# Substitutions at the interface between a three-helix minibinder and a Knr4/Smi1-like domain

## The starting design and its site

The target was a Knr4/Smi1-like domain-containing protein from Alphaproteobacteria, and the binder was a minibinder of 71 residues built from three helices. Every structure and every outcome described here was computed, not measured, and whether any of these designs binds in reality is unknown.

Target sequence: MRNLAELNLNDRGKVVERAPPSPEVTSAFEREFKVSLPSEYLGLLMYSNGGHPELDSIAPMGRTDIAKRSVDHFFYLNEDREGPASLWAATKAWRSILSEKQIPIAADGGGNAFVLDMAATPPRVLACIHDEGFALVEMAPSFGEFIDHLEIDPDMI

Starting design: MDNDEFEREIERQLRELRRPGRPAKEIREQYRDFIEEVNETIGFDKLTKEQRMMLRYFGREYERFLEKALR

In silico complex, binder last:
Amino acid sequence: MRNLAELNLNDRGKVVERAPPSPEVTSAFEREFKVSLPSEYLGLLMYSNGGHPELDSIAPMGRTDIAKRSVDHFFYLNEDREGPASLWAATKAWRSILSEKQIPIAADGGGNAFVLDMAATPPRVLACIHDEGFALVEMAPSFGEFIDHLEIDPDMI
Amino acid sequence: MDNDEFEREIERQLRELRRPGRPAKEIREQYRDFIEEVNETIGFDKLTKEQRMMLRYFGREYERFLEKALR
């Protein structure tokens, strides 16, 4: 997985102030939703607990014939179970749509979610597209690959 | 302009952007006028890293509110 400092994760242009998730809250989340979060994803949360990556653009599986998608923000994991960017809240909100082995890990800003799919080994990243009947689009074969292929939006100043 | 002054200007622009009932034309004009002002007064190549990230956040909020106004 790339050097995470390259992402410039931020909250509305400022440094992310949230503490890393504690082992206790991580274990509580995993128990509640019966998942084992991959170490690379936990590594991102430990580095920066949520936030917008400035490298936010990714083509599904690197394909140039499919529209790129953008990451608006990663959800944060802490004791806040109800905040609009809480991983707890997002997981509950998406529960009726996603399988029990799928956890929403980021929002795209348009009502869609990026999803960590733990039915795969290693877990892969999908996008769930709400206005296409919650269709699942494979974005990357692992979380590490997803992070490695984030790039700057070429239309940005 | 220092980062605190820039943040206050971004916050002023966000408050204006978020006013209810704004037509898409006014939202587009606000964005264009503000982007032009930033380039004229500072220069895009002279923005600090933090200023650039704040401006990009405003750009994402602009897109979101423009899309709502067009529905």

In the modelled complex, helix 3 of the binder supplied most of the interface. It lay against a site made largely of target loops, with Asp72 as the one strand residue. Near the start of that helix, the binder's Lys49 hydrogen-bonded to the target's Asn8, and Arg52 hydrogen-bonded to the backbone of the target's Ile157. Met53 and Met54 sat over the target's Gly13, with Met53 also reaching Asn10 and Glu54. Binder Leu55, together with Phe44 from the preceding loop, covered Ile157. Further along, Arg56 formed a salt bridge with the target's Glu54 and rested on Met156, Tyr57 lay on the target's Arg12, and Arg60 contacted His52 and paired with Asp72. Helix 1 contributed Glu7, which formed a salt bridge with the target's Lys14.

Each trial below was made on the best design so far, called the template.

## The end of helix 3 and its neighbours on helix 1

Trial 1 carried the substitution Arg64 to Lys, near the end of helix 3. In the starting design the arginine only grazed the target's Gly109. Should this substitution be made, recognition of the target was predicted to improve, and the variant became the new template. The modelled lysine formed a salt bridge with the target's Asp72 and lay against Gly109, while Lys49 lost its packing on Asn8. The likely reason was the new pairing of opposite charges at Asp72.

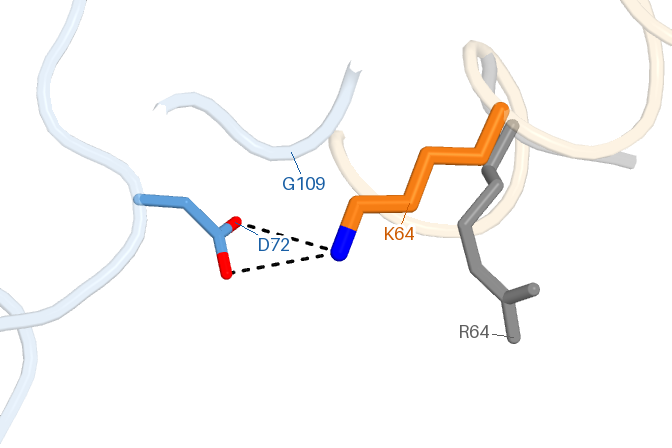
Close-up of Arg64 to Lys with the target's Asp72 and Gly109, the old side chain in gray, the new one in orange and the target's residues in blue. These views use one predicted model apiece and draw its polar contacts as dashes; some don't hold up in repeat predictions, and the text doesn't count them.

Trial 2 combined Glu7 to Leu, on helix 1, with Lys64 to Arg. In the template, Glu7 packed on the target's Lys14 and formed a salt bridge with it, and Lys64 held Asp72 and Gly109. For this pair, binding was predicted to be far lower, and the template stood. No reliable placement of either new side chain was obtained. The second substitution alone would simply have restored the starting design, so much of the loss probably came from Glu7, where leucine offers no charge to the target's lysine.

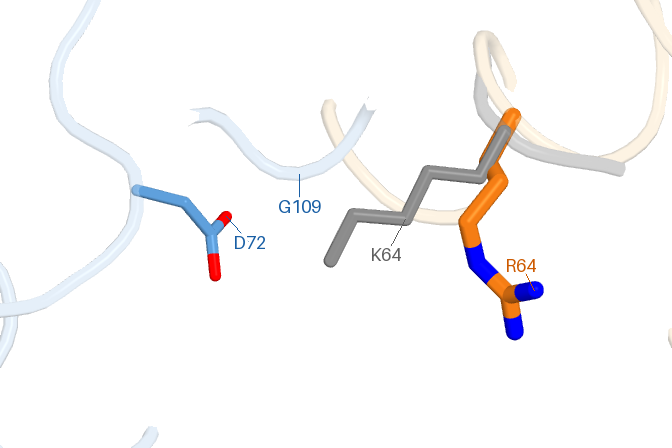
Close-up of Lys64 to Arg with the target's Asp72 and Gly109.

Trial 3 paired Leu14 to His, on helix 1, with Arg60 to Lys, on helix 3. Leu14 had no steady contact with the target, whereas Arg60 hydrogen-bonded to His52, packed on it and formed a salt bridge with Asp72. Adding the two substitutions was expected to make binding weaker, and the template was kept. The binder settled in a different pose, in which Lys60 packed on the target's Pro23 and paired with Glu24; His14 touched nothing steadily. Lysine kept the positive charge but not the original partners, and the shares of the two substitutions could not be separated.

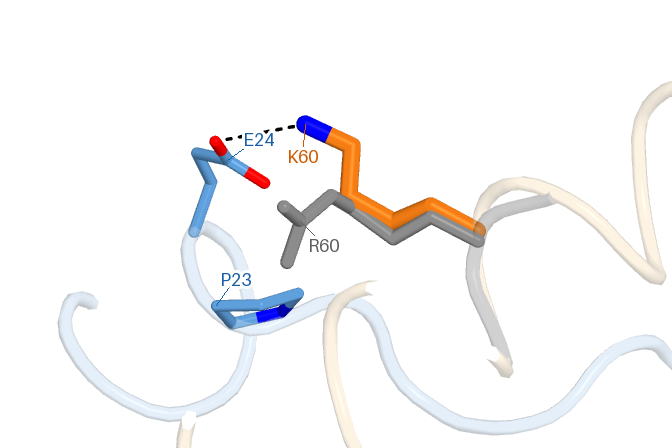
Close-up of Arg60 to Lys with the target's Pro23 and Glu24, the old binder laid onto the new pose.

## The central turns of helix 3

Trial 4 made the substitution Glu50 to Gln. The glutamate sat at the margin of the interface, just within reach of the target's Gly13. Should it be replaced in this way, recognition was predicted to improve, and the variant became the template, now carrying Lys64 and Gln50. The glutamine was modelled making only slight contact with Gly13 and Lys14. These contacts do not explain the gain, particularly since a glutamate might have been expected to suit a nearby lysine.

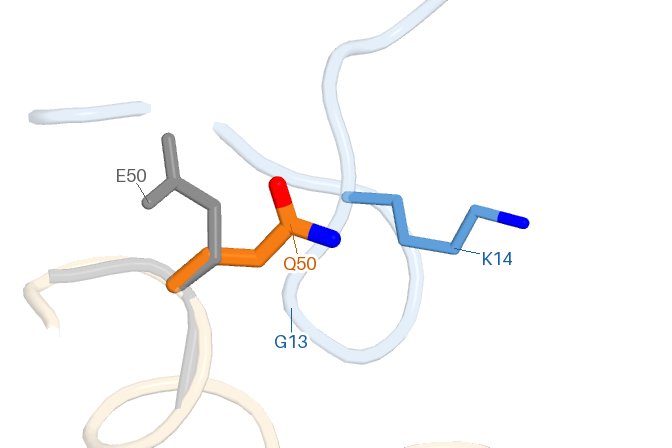
Close-up of Glu50 to Gln with the target's Gly13 and Lys14.

Trial 5 made the substitution Arg52 to Leu. By this stage the arginine only brushed the target's Ile157 in the model, its earlier hydrogen bond to that residue's backbone no longer being present. For the leucine variant, binding was predicted to be far lower, and the template was unchanged. The pose shifted, and Leu52 found no steady contact. The loss was larger than the arginine's few contacts would suggest; removal of a positive charge may have contributed.

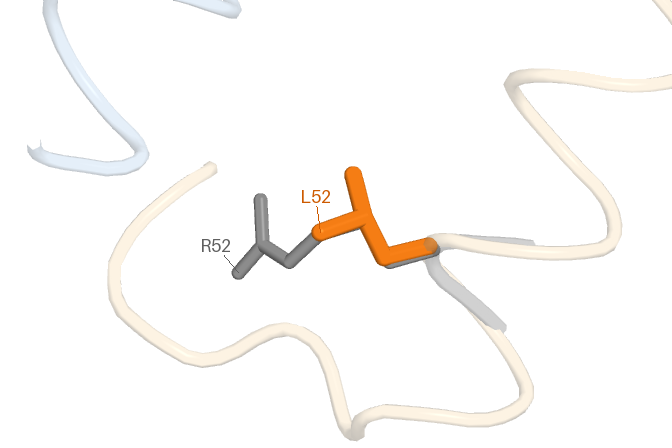
Close-up of Arg52 to Leu, the old binder laid onto the new pose, with no target residue close enough to be drawn.

Trial 6 returned to the same position with Arg52 to Phe, again replacing a side chain that lay at the edge of the target's Ile157. Adding this substitution was expected to make binding much weaker, so the template stood. The phenylalanine could not be placed reliably. As with leucine, an uncharged, hydrophobic side chain had replaced a charged one, and the nearness of Ile157 did not compensate in the prediction.

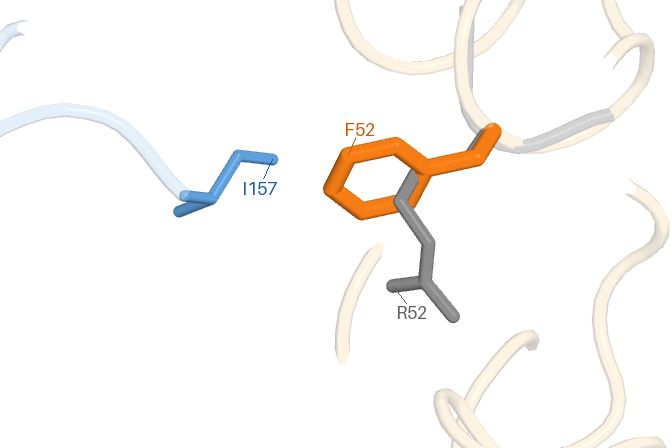
Close-up of Arg52 to Phe with the target's Ile157.

Trial 7 made the substitution Tyr57 to Phe. The tyrosine lay against the target's Arg12. Should the change be made, recognition was predicted to deteriorate severely, and the template was retained. The modelled phenylalanine still packed on Arg12, so the listed contacts do not account for the result. The two side chains differ only by a hydroxyl group, which suggests that its polarity mattered, although no hydrogen bond from it had been seen.

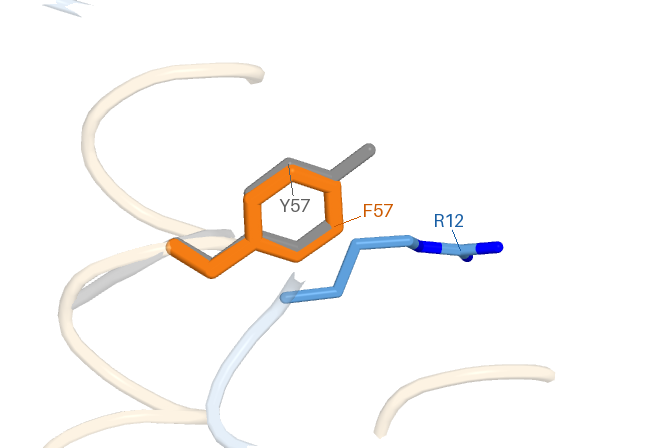
Close-up of Tyr57 to Phe with the target's Arg12.

Trial 8 combined Leu55 to Ile with Arg56 to Asp. Leu55 packed on the target's Ile157. Arg56 formed a salt bridge with Glu54, rested on Met156 and hydrogen-bonded to the backbone of Ile157. For the double variant, binding was predicted to be far lower, and the template was kept. Neither new side chain had a dependable position. An aspartate would place a negative charge where an arginine had faced the target's glutamate, a plausible source of repulsion, but the trial did not isolate it from the change at residue 55.

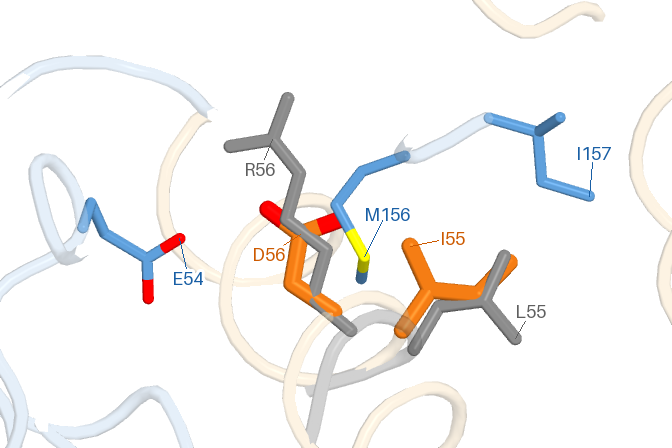
Close-up of Leu55 to Ile and Arg56 to Asp with the target's Glu54, Met156 and Ile157.

Trial 9 combined Leu55 to Trp with Tyr57 to Arg. The leucine covered the target's Ile157 and the tyrosine lay on Arg12. Adding both substitutions was expected to make binding much weaker, and the template did not change. The model gave no trustworthy placement for either residue. Arginine at position 57 would bring a second positive charge towards the target's Arg12, and tryptophan is far bulkier than leucine; either could have contributed, and the trial does not say which.

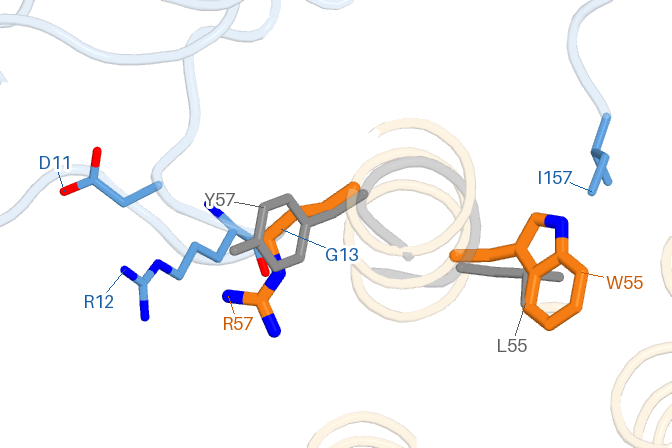
Close-up of Leu55 to Trp and Tyr57 to Arg with the target's Asp11, Arg12, Gly13 and Ile157, the variant laid onto the earlier design's pose.

Trial 10 tested position 56 alone, with Arg56 to Lys. The arginine served three target residues at once: Glu54 by salt bridge, Met156 by packing and Ile157 through its backbone. Should lysine take its place, recognition was predicted to deteriorate severely, and the template stood. The lysine had no reliable modelled position. Since the positive charge was conserved, charge alone was evidently not sufficient in the prediction; arginine's larger polar group, able to form more hydrogen bonds, is the likelier difference.

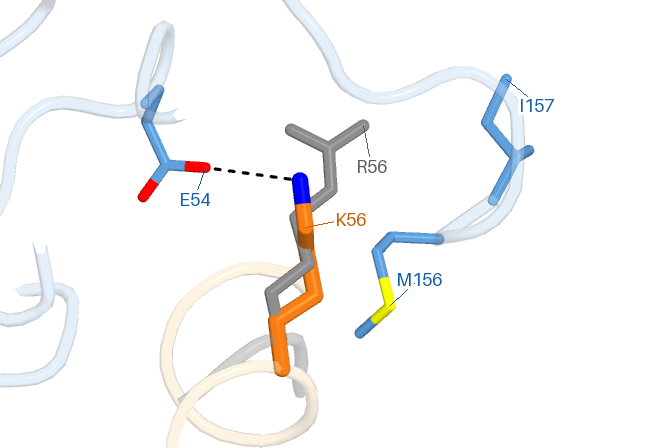
Close-up of Arg56 to Lys with the target's Glu54, Met156 and Ile157.

## Arg60 and the strand residue Asp72

Trial 11 made the substitution Arg60 to Asn. In the template the arginine held the target's His52 by packing and a hydrogen bond, and Asp72 by a salt bridge. For the asparagine variant, binding was predicted to be steady, and the template was retained. The binder adopted a different pose, with Asn60 only skimming the target's Ser22 and Pro23. An asparagine cannot replace a salt bridge, so the altered pose presumably made up for the loss elsewhere, though the contacts at this position do not show how.

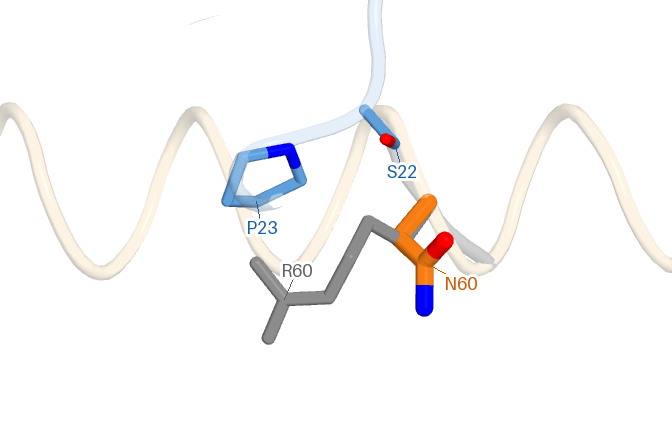
Close-up of Arg60 to Asn with the target's Ser22 and Pro23, the old binder laid onto the new pose.

Trial 12 combined Glu7 to Pro with Arg60 to Glu. Glu7 was paired with the target's Lys14, and Arg60 with His52 and Asp72. Adding the two substitutions was expected to make binding no different, and the template was kept. The pose moved again: Pro7 had no steady contact, while Glu60 packed on the target's Pro23 with its negative charge close to that of Glu24. Such a pairing should be unfavourable, so the contacts do not explain why the prediction held level.

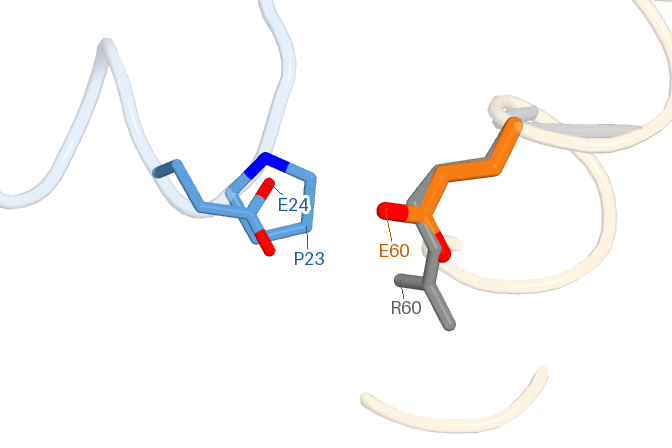
Close-up of Arg60 to Glu with the target's Pro23 and Glu24, the old binder laid onto the new pose.

Trial 13 combined Arg52 to Leu with Arg60 to His. Arg52 lay at the fringe of the target's Ile157, and Arg60 made its usual contacts with His52 and Asp72. Should both be made, recognition was predicted to deteriorate, and the template stood. In another changed pose, Leu52 came only marginally near the target's Ser39 and His60 had no steady contact. Two arginines and their contacts had been given up together, which fits the weaker prediction without dividing the blame.

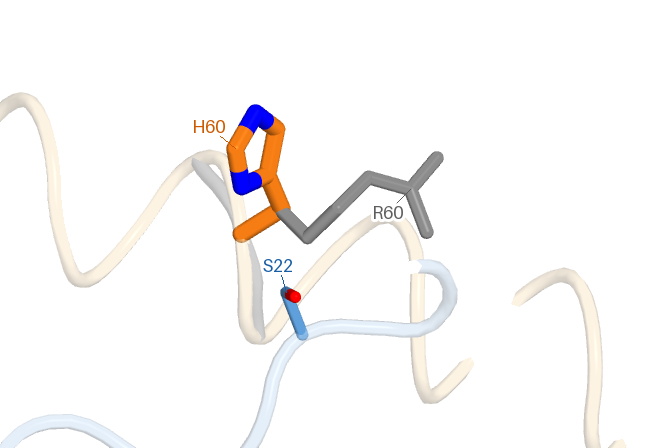
Close-up of Arg60 to His with the target's Ser22, the old binder laid onto the new pose.

## Helix 2 and the hydrophobic face of helix 3

Trial 14 combined Ile35 to Val with Asn39 to Glu, both on helix 2. Ile35 was at the margin of the target's Ile157, and Asn39 had no steady contact. For this pair, binding was predicted to be higher, and both substitutions entered the template beside Lys64 and Gln50. Neither new residue touched the target steadily, so direct contacts do not explain the gain, nor can it be assigned to one substitution.

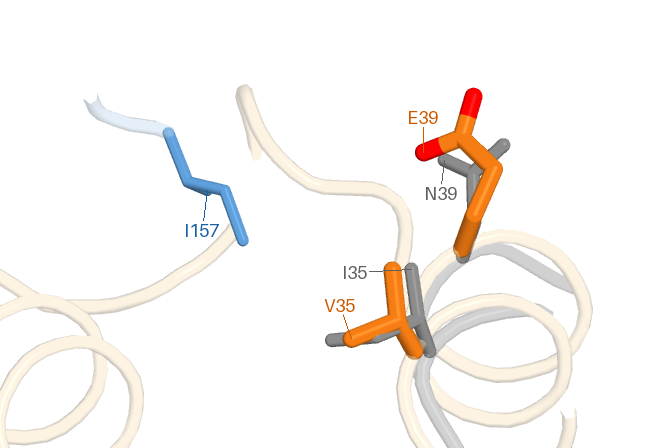
Close-up of Ile35 to Val and Asn39 to Glu with the target's Ile157.

Trial 15 made the substitution Met53 to Leu. The methionine packed on the target's Asn10, Gly13 and Glu54. Adding leucine here was expected to make binding much weaker, and the template was kept. The leucine touched the same three residues, and Arg60 even gained a salt bridge with Glu54, but Lys49 lost its hydrogen bond to Asn8. That lost bond may have contributed, as may the difference in shape between the two side chains; the contacts alone do not settle a loss of this size.

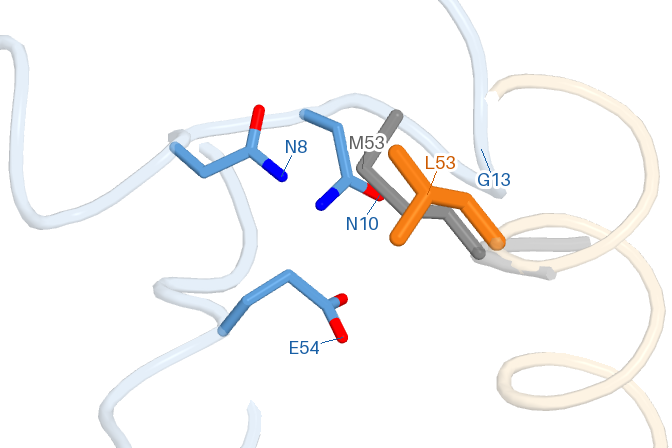
Close-up of Met53 to Leu with the target's Asn8, Asn10, Gly13 and Glu54.

Trial 16 made the substitution Thr41 to Glu, on helix 2, where the threonine had no steady contact with the target. Should it be made, recognition was predicted to continue essentially unaltered, and the template stood. Glu41 was equally remote from the target, which fits the neutral result, although Met54 lost its packing on Lys14.

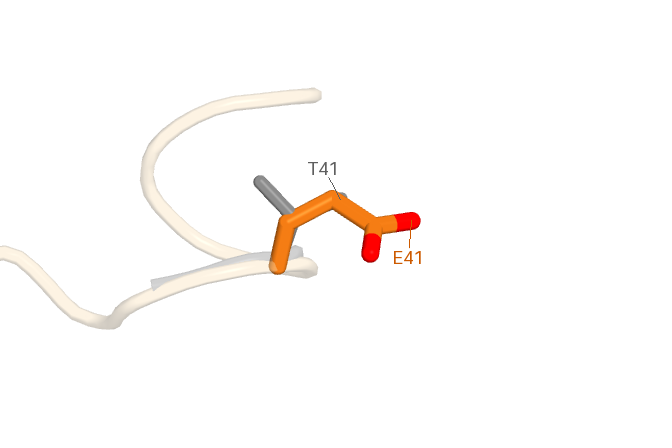
Close-up of Thr41 to Glu, with no target residue close enough to be drawn.

Trial 17 tested Leu55 to Ile by itself. The leucine packed on the target's Ile157. For the isoleucine variant, binding was predicted to be lower, and the template was retained. Isoleucine still packed on Ile157, and Met54 again lost Lys14, a change that had accompanied a neutral outcome in the preceding trial. The difference therefore more likely lay in the shape of the side chain, since the two are isomers of similar hydrophobicity.

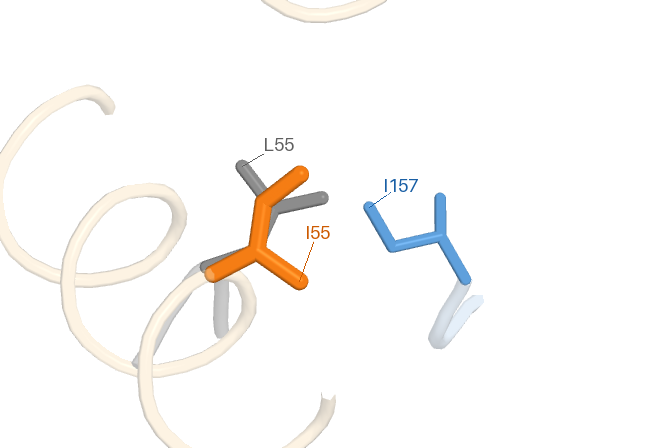
Close-up of Leu55 to Ile with the target's Ile157.

## Glu7 and Arg60 against their charged partners

Trial 18 made the substitution Glu7 to Phe. The glutamate packed on the target's Lys14 and formed a salt bridge with it. Adding phenylalanine was expected to make binding much weaker, and the template was unchanged. The new side chain had no reliable placement. Phenylalanine carries no negative charge to answer the target's lysine, the probable reason for the loss.

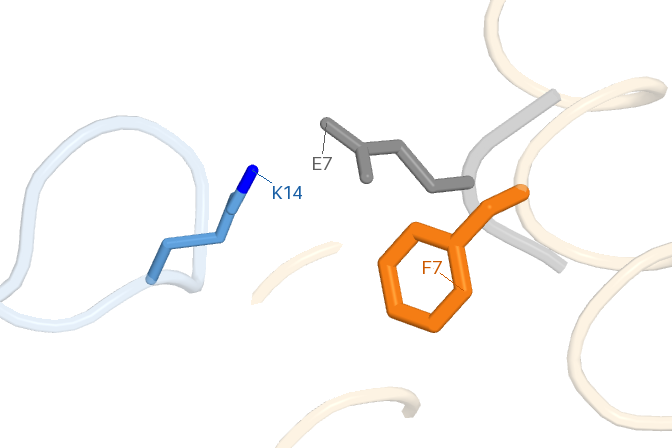
Close-up of Glu7 to Phe with the target's Lys14, the variant laid onto the earlier design's pose.

Trial 19 made the substitution Arg60 to Trp, again at the residue that joined the target's His52 and Asp72. Should it be made, recognition was predicted to deteriorate severely, and the template stood. The tryptophan could not be placed dependably. It is bulky and uncharged, so it could not keep the salt bridge with Asp72 and may have fitted poorly among the residues around it.

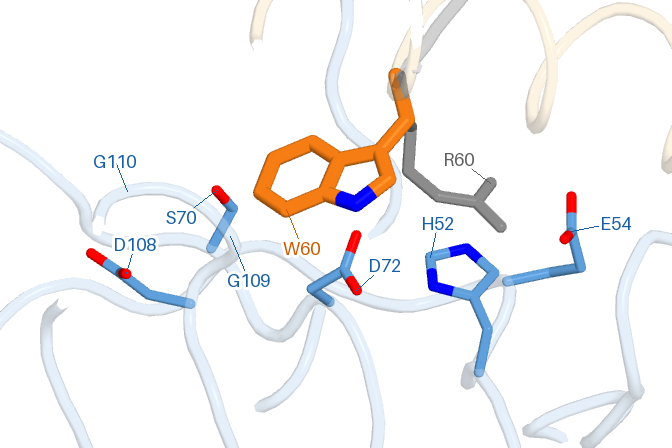
Close-up of Arg60 to Trp with the target's His52, Glu54, Ser70, Asp72, Asp108, Gly109 and Gly110, the variant laid onto the earlier design's pose.

## The final design and what this target wants

The best design overall was the template set in trial 14. It differed from the starting design by Ile35 to Val, Asn39 to Glu, Glu50 to Gln and Arg64 to Lys, and its binding was predicted to be far stronger.

Final design: MDNDEFEREIERQLRELRRPGRPAKEIREQYRDFVEEVEETIGFDKLTKQQRMMLRYFGREYEKFLEKALR

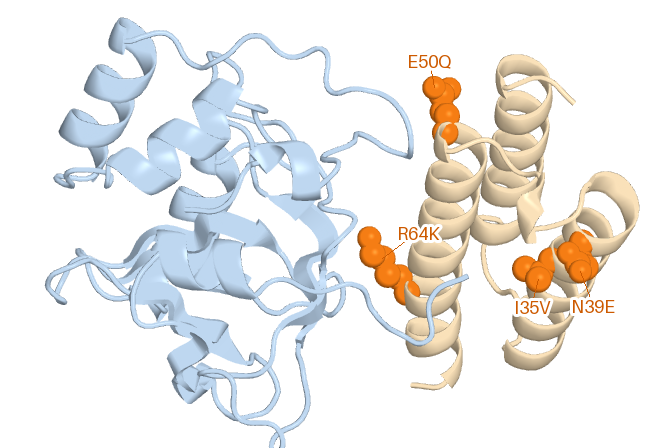
The whole final complex, with the target in pale blue, the binder in pale orange and the side chains that differ from the start as orange spheres.

The predictions favored a helix 3 that laid a mixed polar and hydrophobic face across the target's loops. Its centre was the least forgiving part. Position 56 wanted arginine, since even lysine was predicted to be far worse. Position 57 wanted tyrosine over phenylalanine, and arginine there, tried only alongside a change at 55, is best avoided opposite the target's Arg12. Methionine was favored at 53 and leucine at 55, where close hydrophobic relatives reached the same target residues yet were predicted to be weaker. Arginine was favored at 52, although its modelled contacts were too slight to show why.

At the edges, charge was the clearer guide. Lysine at 64 suited the target's Asp72, and glutamate at 7 suited Lys14. Leucine, tested together with a change at 64, and phenylalanine at 7 were both predicted to be far worse; proline was tolerated only alongside a change at 60 and in a shifted pose. Arginine at 60 joined His52 and Asp72, but it was not strictly required: asparagine held level in another pose, as did glutamate in the variant with proline at 7. No replacement at 60 was predicted to be better, and tryptophan is one to avoid.

Finally, some gains arose where the target was hardly touched, from glutamine at 50 and from valine at 35 together with glutamate at 39. The predictions favor keeping them, but the contacts give no reason, and they are weaker grounds for a general rule than the charged and hydrophobic pairings of helix 3.